# Nanobody designs against a PqqD family protein

The target was a PqqD family protein from Alphaproteobacteria.

Target sequence: MVERSVGPSATVVRNDEVLAAVVDGELVLMSVEQGLYFGLDPIGADIWRRMETAVRVSDLCACLVADYDGDPMQIERDVLDLLGRMADRKLVSVTE

Starting nanobody, numbered sequentially along the chain: QVQLVESGGGLVQPGGSLRLSCVDSRSILGLYAMNWYRQAPGKERELVAALLGNSIPEYADSVKGRFTISRDNAKNTVYLQMRDLKPEDTAVYYCNLALEIGDDDGPWGQGTQVTVSS

Folding the sequences together gives this model.
Amino acid sequence: MVERSVGPSATVVRNDEVLAAVVDGELVLMSVEQGLYFGLDPIGADIWRRMETAVRVSDLCACLVADYDGDPMQIERDVLDLLGRMADRKLVSVTE
Amino acid sequence: QVQLVESGGGLVQPGGSLRLSCVDSRSILGLYAMNWYRQAPGKERELVAALLGNSIPEYADSVKGRFTISRDNAKNTVYLQMRDLKPEDTAVYYCNLALEIGDDDGPWGQGTQVTVSS
């Protein structure tokens, strides 16, 4: 049940009220409001870092395609899916 | 496009052991919580075990001490080691990779059947 759709023309920025900690070399996010913990792998943590300031989704995808091995179309789909899940949990703000 | 493949199920006698595997073929994971659920016939899907990252496991009370969750990041594989199996553990077991423990928001694979019967 996806409440939001995040497309390539959107702009995203991480929610700076979400707490972040590194646990055993991995990024764990905590929403005090929701009482939930979220885990990001190293690539997810890289994406989180790149959203410290607002970034267009298409630009973010282009950077990741350039930086990581894999099928560019699959990378884009995976990033859009991740961003949608993050938006649903109020971890990022989306501006159309 | 996300393909979670569960395997390792089977028929065992009470007291037996099985190890379930969950493999994810995504290029960009991003997600670091792995949840194992099970669903017996006529019952709702229930969380059995979860792992946030490599080091923060949670277990349902009914499986504590008998089940162990672990992860091999190099193989994009999460394991559920089940020991001292009981008839009430009979179910289809599903894995899901998510942002948080207990997220049941798909995608779901076909699951792997575990049957415990004498």

All structures and effects described here were predicted by computation, and none was measured by experiment.

## Trial 1: Glu100Leu and Asp103Glu

For Glu100Leu with Asp103Glu, predicted binding to the target was lower. Both original CDR3 residues formed salt bridges with the target's Arg89, and Glu100 also packed against its Phe38. The variant could not be placed reliably. Removing one charge and lengthening the other side chain may have upset the pairing with Arg89, and the starting sequence remained the working design.

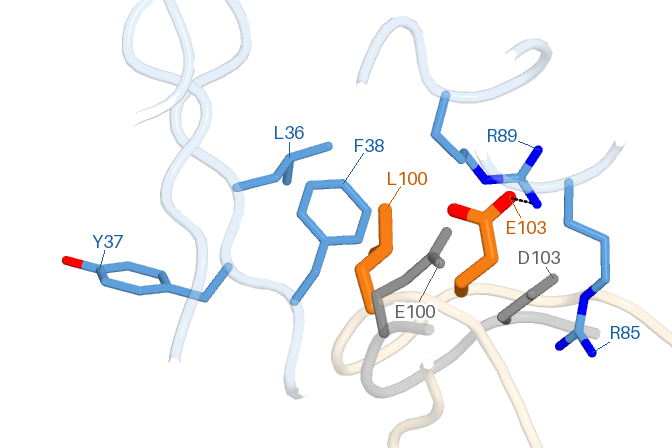
Glu100Leu and Asp103Glu near target Phe38 and Arg89, with old side chains in gray, new ones in orange and target residues in blue. The close-ups each come from a single predicted structure, whose polar contacts are dashed; the text goes by what most predictions agree on, which may be fewer bonds.

## Trial 2: Leu52Tyr and Pro107Ser

Checked in silico, Leu52Tyr with Pro107Ser looked like a major downgrade. Leu52 in CDR2 had rested on the target's strand at Tyr37, Phe38 and Gly39, while Pro107 in CDR3 only grazed its Arg85. No dependable complex emerged. Tyrosine may have crowded the strand, although losing proline could also have altered CDR3.

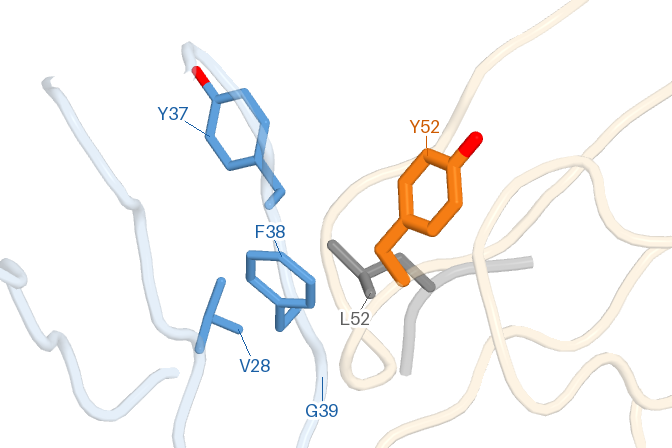
Leu52Tyr beside target Tyr37, Phe38 and Gly39.

## Trial 3: Ile28Leu, Tyr32Met and Leu52Asn

With Ile28Leu, Tyr32Met and Leu52Asn, predicted binding deteriorated sharply relative to the working design. In CDR1, Ile28 had packed on the target's Ile75, and Tyr32 had hydrogen-bonded to its Glu26 while lying against Gly39, Leu40 and Asp41. Methionine lacks that hydroxyl, and asparagine offers less nonpolar surface than Leu52. Either could have mattered, but the variant's position was too uncertain to tell.

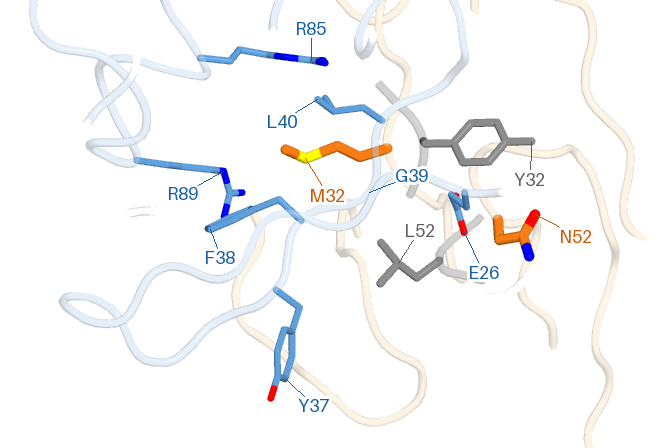
Tyr32Met and Leu52Asn near target Glu26 and Tyr37 to Leu40.

## Trial 4: Gly30Glu, Leu52Tyr and Asn54Arg

For Gly30Glu, Leu52Tyr and Asn54Arg together, predicted binding was much lower. The backbone of Gly30 in CDR1 had hydrogen-bonded to the target's Asp41, and Asn54 in CDR2 to its Glu26. The new arrangement was unresolved. Glutamate beside Asp41 could have been repulsive, and tyrosine may again have fitted poorly at position 52.

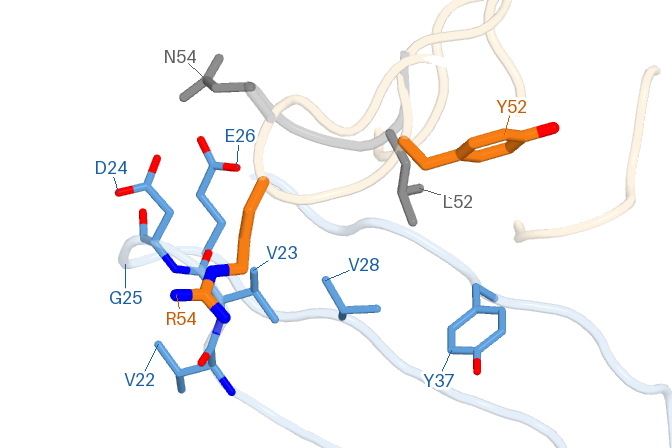
Leu52Tyr and Asn54Arg, laid onto the earlier design's pose, near target Asp24, Glu26 and Tyr37.

## Trial 5: Asn54Ser

In silico, Asn54Ser looked like an upgrade. Serine kept the backbone and side-chain hydrogen bonds to the target's Glu26 but gave up asparagine's packing against it. Elsewhere, the binder's Leu99 gained packing on target Arg89. A hydroxyl suits a carboxylate partner, though these contacts did not fully explain the gain. The variant became the working design.

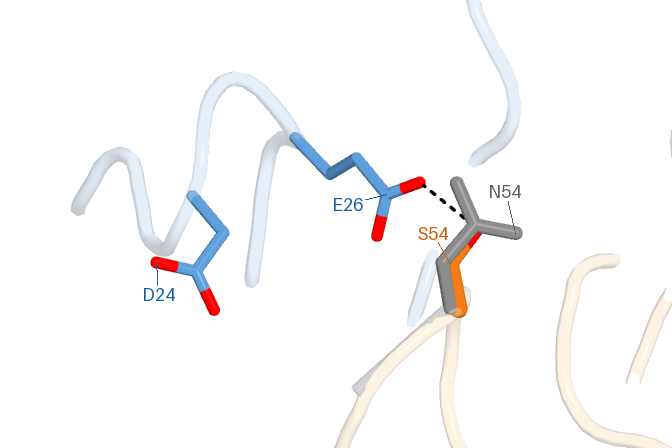
Asn54Ser beside target Asp24 and Glu26.

## Trial 6: Leu29Thr and Leu52Arg

With Leu29Thr and Leu52Arg, predicted binding fell far below that of the working design. Leu29 in CDR1 had packed on the target's helical residues Ile43 and Asp78, and Leu52 on its Phe38 and Gly39. The variant had no trustworthy placement. Both replacements made nonpolar contact points more polar, which plausibly weakened packing.

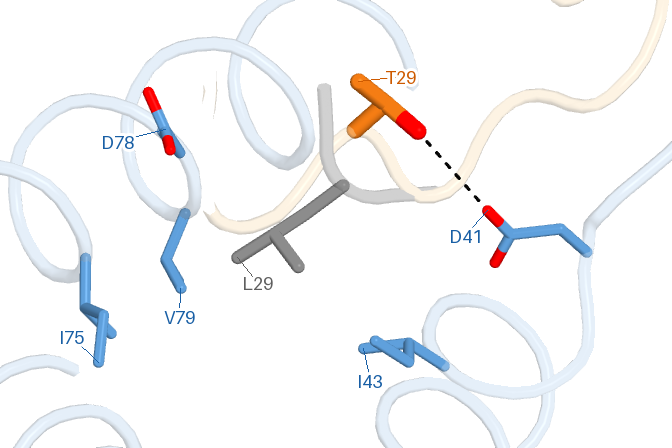
Leu29Thr near target Ile43, Ile75 and Asp78.

## Trial 7: Leu52Ile and Leu97His

For Leu52Ile with Leu97His, computed binding was much lower. Leu52 had lain against target Phe38 and Gly39, whereas Leu97 in CDR3 only brushed target Arg85. No clear binding mode remained. Isoleucine's different branching may have fitted the strand badly, or histidine may have disturbed the binder's own loop.

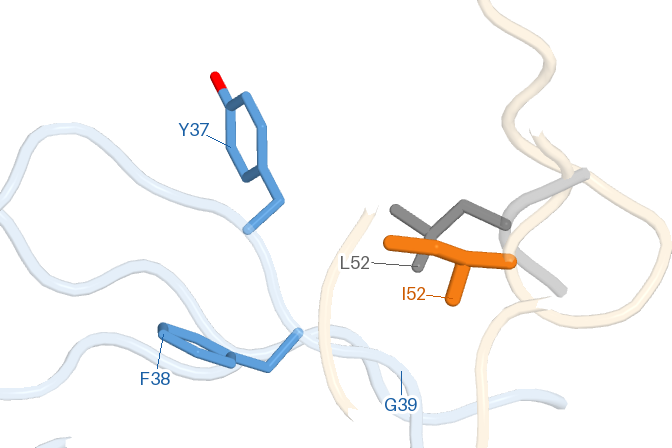
Leu52Ile beside target Tyr37, Phe38 and Gly39.

## Trial 8: Leu99Ile

Checked in silico, Leu99Ile was a large downgrade. Leu99 in CDR3 had nestled among the target's Phe38, Arg85, Met86 and Arg89 and formed a backbone hydrogen bond with its Gly39. The isoleucine variant could not be docked with confidence. Since the two residues are equal in size and similarly hydrophobic, shape was the likely cause: branching next to the backbone may have spoiled both the packing and the hydrogen bond.

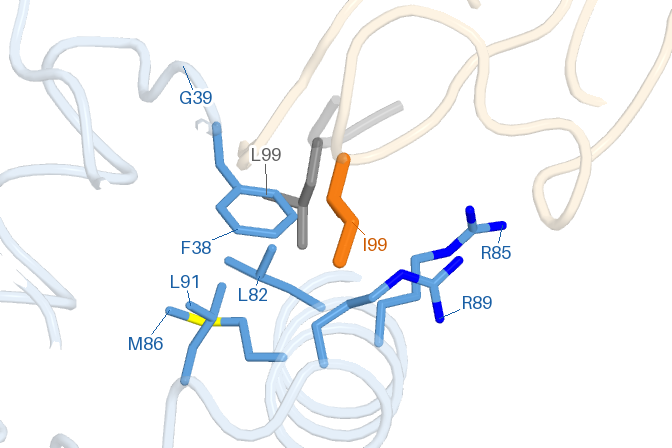
Leu99Ile among target Phe38, Gly39, Arg85, Met86 and Arg89.

## Trial 9: Leu29Arg

With Leu29Arg, predicted binding deteriorated greatly. Leucine had packed against target Ile43 and Asp78, and no reliable complex was found with arginine. Although Asp78 offered an opposite charge, the result suggested that this patch preferred a hydrophobic partner.

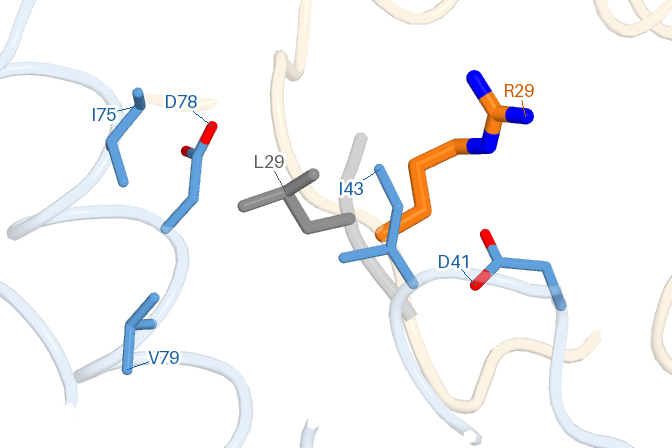
Leu29Arg near target Ile43, Ile75, Asp78 and Val79.

## Trial 10: Ser54Leu, Ser55Gly and Asp104Gly

For Ser54Leu, Ser55Gly and Asp104Gly, predicted binding was far lower. In CDR2, Ser54 had hydrogen-bonded to target Glu26 and Ser55 to target Asp24, while Asp104 in CDR3 had no consistent partner. The variant's orientation was uncertain. Losing both hydroxyls beside this acidic patch was a plausible cause, as was added flexibility from the glycines.

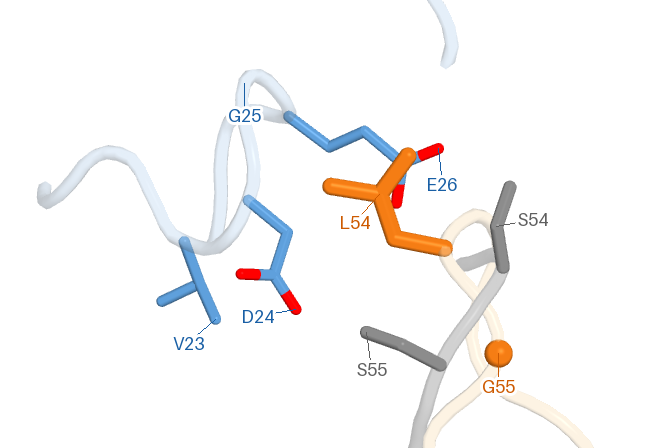
Ser54Leu and Ser55Gly, laid onto the earlier design's pose, beside target Asp24 and Glu26.

## Trial 11: Leu31Asp and Asp103Met

In silico, Leu31Asp with Asp103Met looked like a steep downgrade. Leu31 in CDR1 had packed on target Arg85, and Asp103 had paired with target Arg89. The new contacts could not be established. Methionine cannot form that salt bridge, and aspartate may have been a poor substitute for nonpolar packing, even near an arginine.

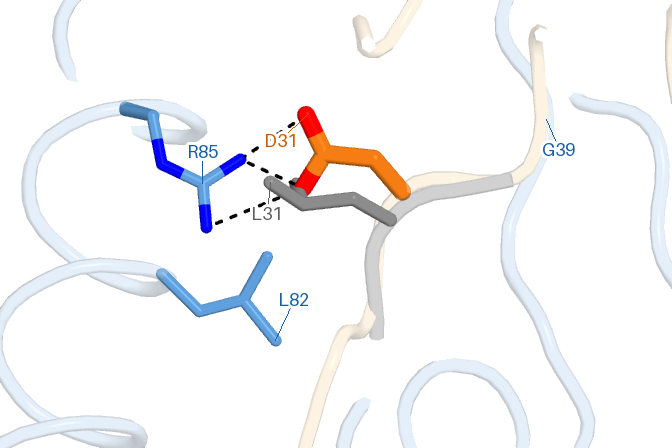
Leu31Asp near target Gly39, Leu82 and Arg85.

## Trial 12: Ile28Arg, Leu99Ala and Gly106Arg

With Ile28Arg, Leu99Ala and Gly106Arg, predicted binding dropped far below the working design's. Ile28 and Gly106 had only lightly touched target Asp41 and Arg85, respectively, whereas Leu99 was closely packed. No convincing complex formed in the model. Alanine probably left a gap between target Phe38 and Met86, and arginine at CDR3 position 106 may have repelled Arg85.

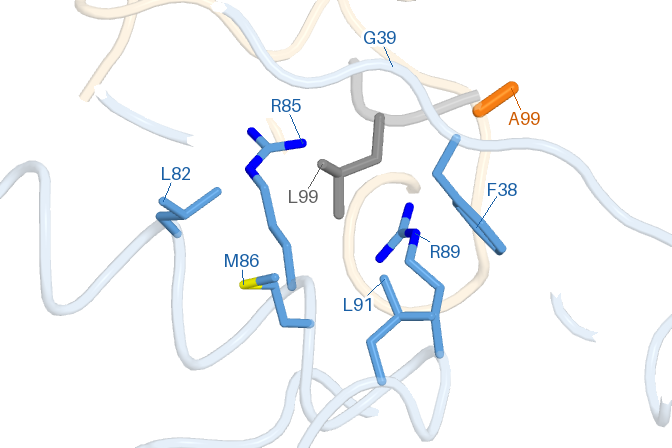
Leu99Ala, laid onto the earlier design's pose, among target Phe38, Arg85 and Met86.

## Trial 13: Ser27Arg and Gly30Ile

For Ser27Arg with Gly30Ile, predicted binding was lower. Ser27 in CDR1 had grazed target Asp78, and arginine found no steady partner. Ile30 packed on target Asp41 and kept a hydrogen bond to it, but lost glycine's backbone-to-backbone bond. The binder's Arg26 also lost its salt bridge to target Asp78, while its Asp103 gained one to target Arg85. The bulkier residues may have shifted CDR1 out of position.

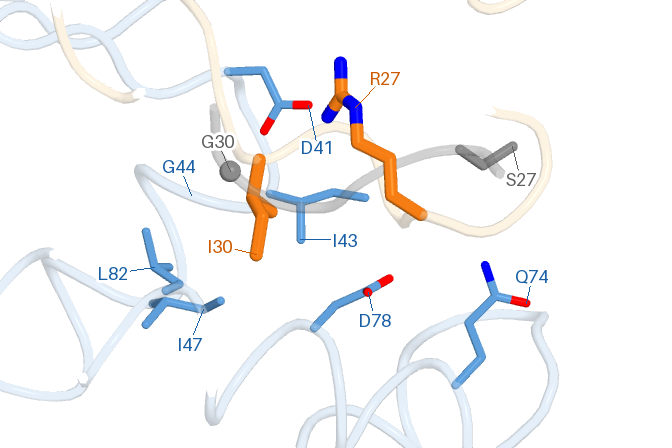
Ser27Arg and Gly30Ile near target Asp41, Ile43 and Asp78.

## Trial 14: Tyr32Trp

Checked in silico, Tyr32Trp looked like a downgrade. Tryptophan still packed on target Gly39 and Leu40, but lost tyrosine's contacts with Glu26 and Asp41 and its backbone hydrogen bond with Gly39. The binder's Arg26 and Leu99 also lost contact with target Asp78 and Met86, respectively. The larger ring probably kept the loop from seating against the strand.

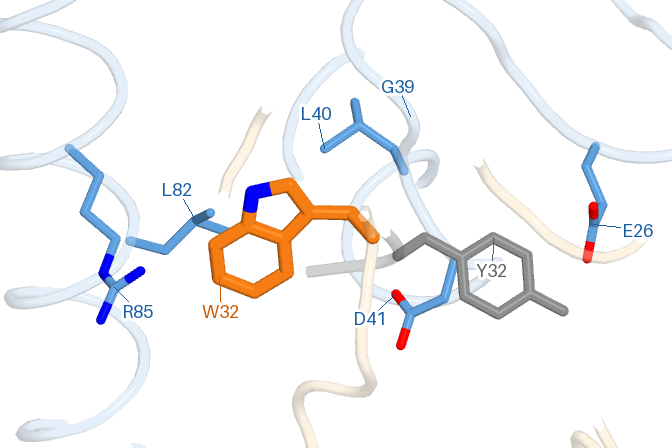
Tyr32Trp near target Glu26, Gly39, Leu40 and Asp41.

## Trial 15: Arg26Leu

With Arg26Leu, predicted binding deteriorated severely. This CDR1 arginine had formed a salt bridge with Asp78 on the target's helix, and the leucine variant had no well-defined placement. A positive charge seemed important against this acidic surface.

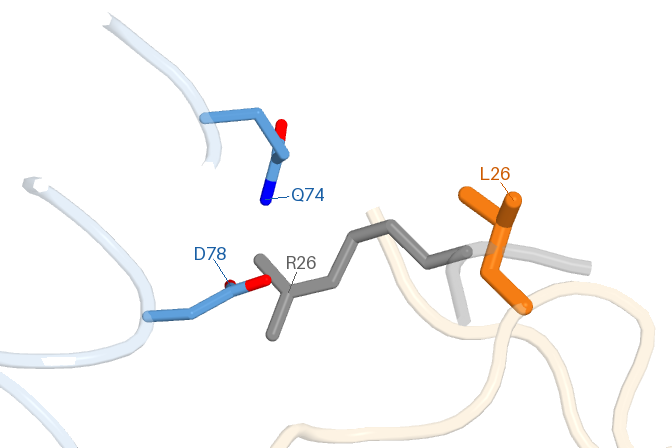
Arg26Leu near target Gln74 and Asp78.

## Trial 16: Leu29Trp and Tyr32Ser

For Leu29Trp with Tyr32Ser, predicted binding was higher. Trp29 kept leucine's packing on target Ile43 and Asp78 and reached Leu64, Tyr68, Ile75 and Val79, a hydrophobic surface suited to a broad ring. Ser32 gave up the bond to target Glu26 but hydrogen-bonded to the backbone of Gly39 and Leu40 and packed on Asp41. Both changes were plausible contributors, and neither was tested alone. The pair was carried into the working design.

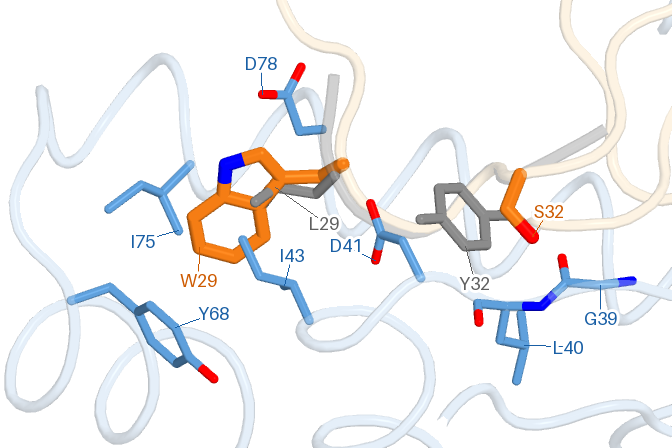
Leu29Trp and Tyr32Ser near target Gly39, Leu40, Ile43, Tyr68 and Ile75.

## Trial 17: Ser27Ala, Leu31Val and Ser54Lys

In silico, Ser27Ala, Leu31Val and Ser54Lys together looked like an upgrade. Where Ser27 had no stable contact, alanine packed on target Gln74 and hydrogen-bonded through its backbone to Asp78. Val31 exchanged leucine's packing on target Arg85 for light contacts with Gly39 to Asp41, Leu82 and Arg85. Lys54 lost serine's hydrogen bonds to target Glu26 but bonded to the backbone of Asp24 and packed on both acidic residues, which may have favored its positive charge.

The binder's Arg26 moved its salt bridge from target Asp78 to Asp81, coming close to the like-charged Arg85, and Trp29 lost its packing on target Ile43 and Leu64. The gain could not be assigned to any one replacement, and all three were kept.

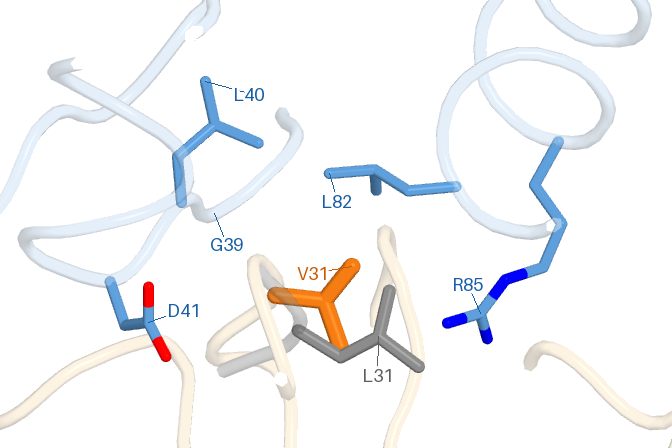
Leu31Val near target Gly39, Leu40, Asp41, Leu82 and Arg85.

## The final design

The best design overall came from trial 17 and differed from the start by Ser27Ala, Leu29Trp, Leu31Val, Tyr32Ser and Asn54Lys. Its predicted binding was far better than the starting nanobody's, with moderate confidence in the modelled interface.

Final sequence: QVQLVESGGGLVQPGGSLRLSCVDSRAIWGVSAMNWYRQAPGKERELVAALLGKSIPEYADSVKGRFTISRDNAKNTVYLQMRDLKPEDTAVYYCNLALEIGDDDGPWGQGTQVTVSS

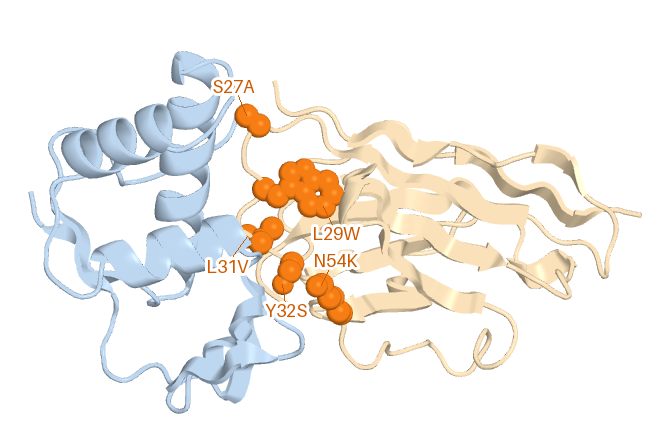
The final complex, with the target in pale blue, the binder in pale orange and the side chains that differ from the start as orange spheres.

## What this target wants from a binder

The predictions favored close backbone contact along target Gly39 to Asp41, supplied by the binder's Gly30, Ser32 and Leu99. Leu99 also packed among target Phe38, Met86 and Leu91, and even isoleucine was a poor substitute. Toward target Ile43 and Ile75, they favored hydrophobic residues, namely Ile28 and Trp29, although the tryptophan's contacts varied between models. Leu52 appeared worth keeping: every variant that changed it fared far worse, though each carried other replacements.

They also favored complementary charges. The binder's Arg26 met target Asp78 or Asp81, its Lys54 and framework Arg71 faced the acidic patch of Asp24 and Glu26, and its Glu100, Asp103 and Asp105 paired with target Arg89.

The clearest changes to avoid, each tested alone, were leucine at binder position 26, arginine at 29, tryptophan at 32 and isoleucine at 99. On the weaker evidence of combined replacements, the predictions also argued against enlarging Gly30 or removing the acidic residues that faced target Arg89.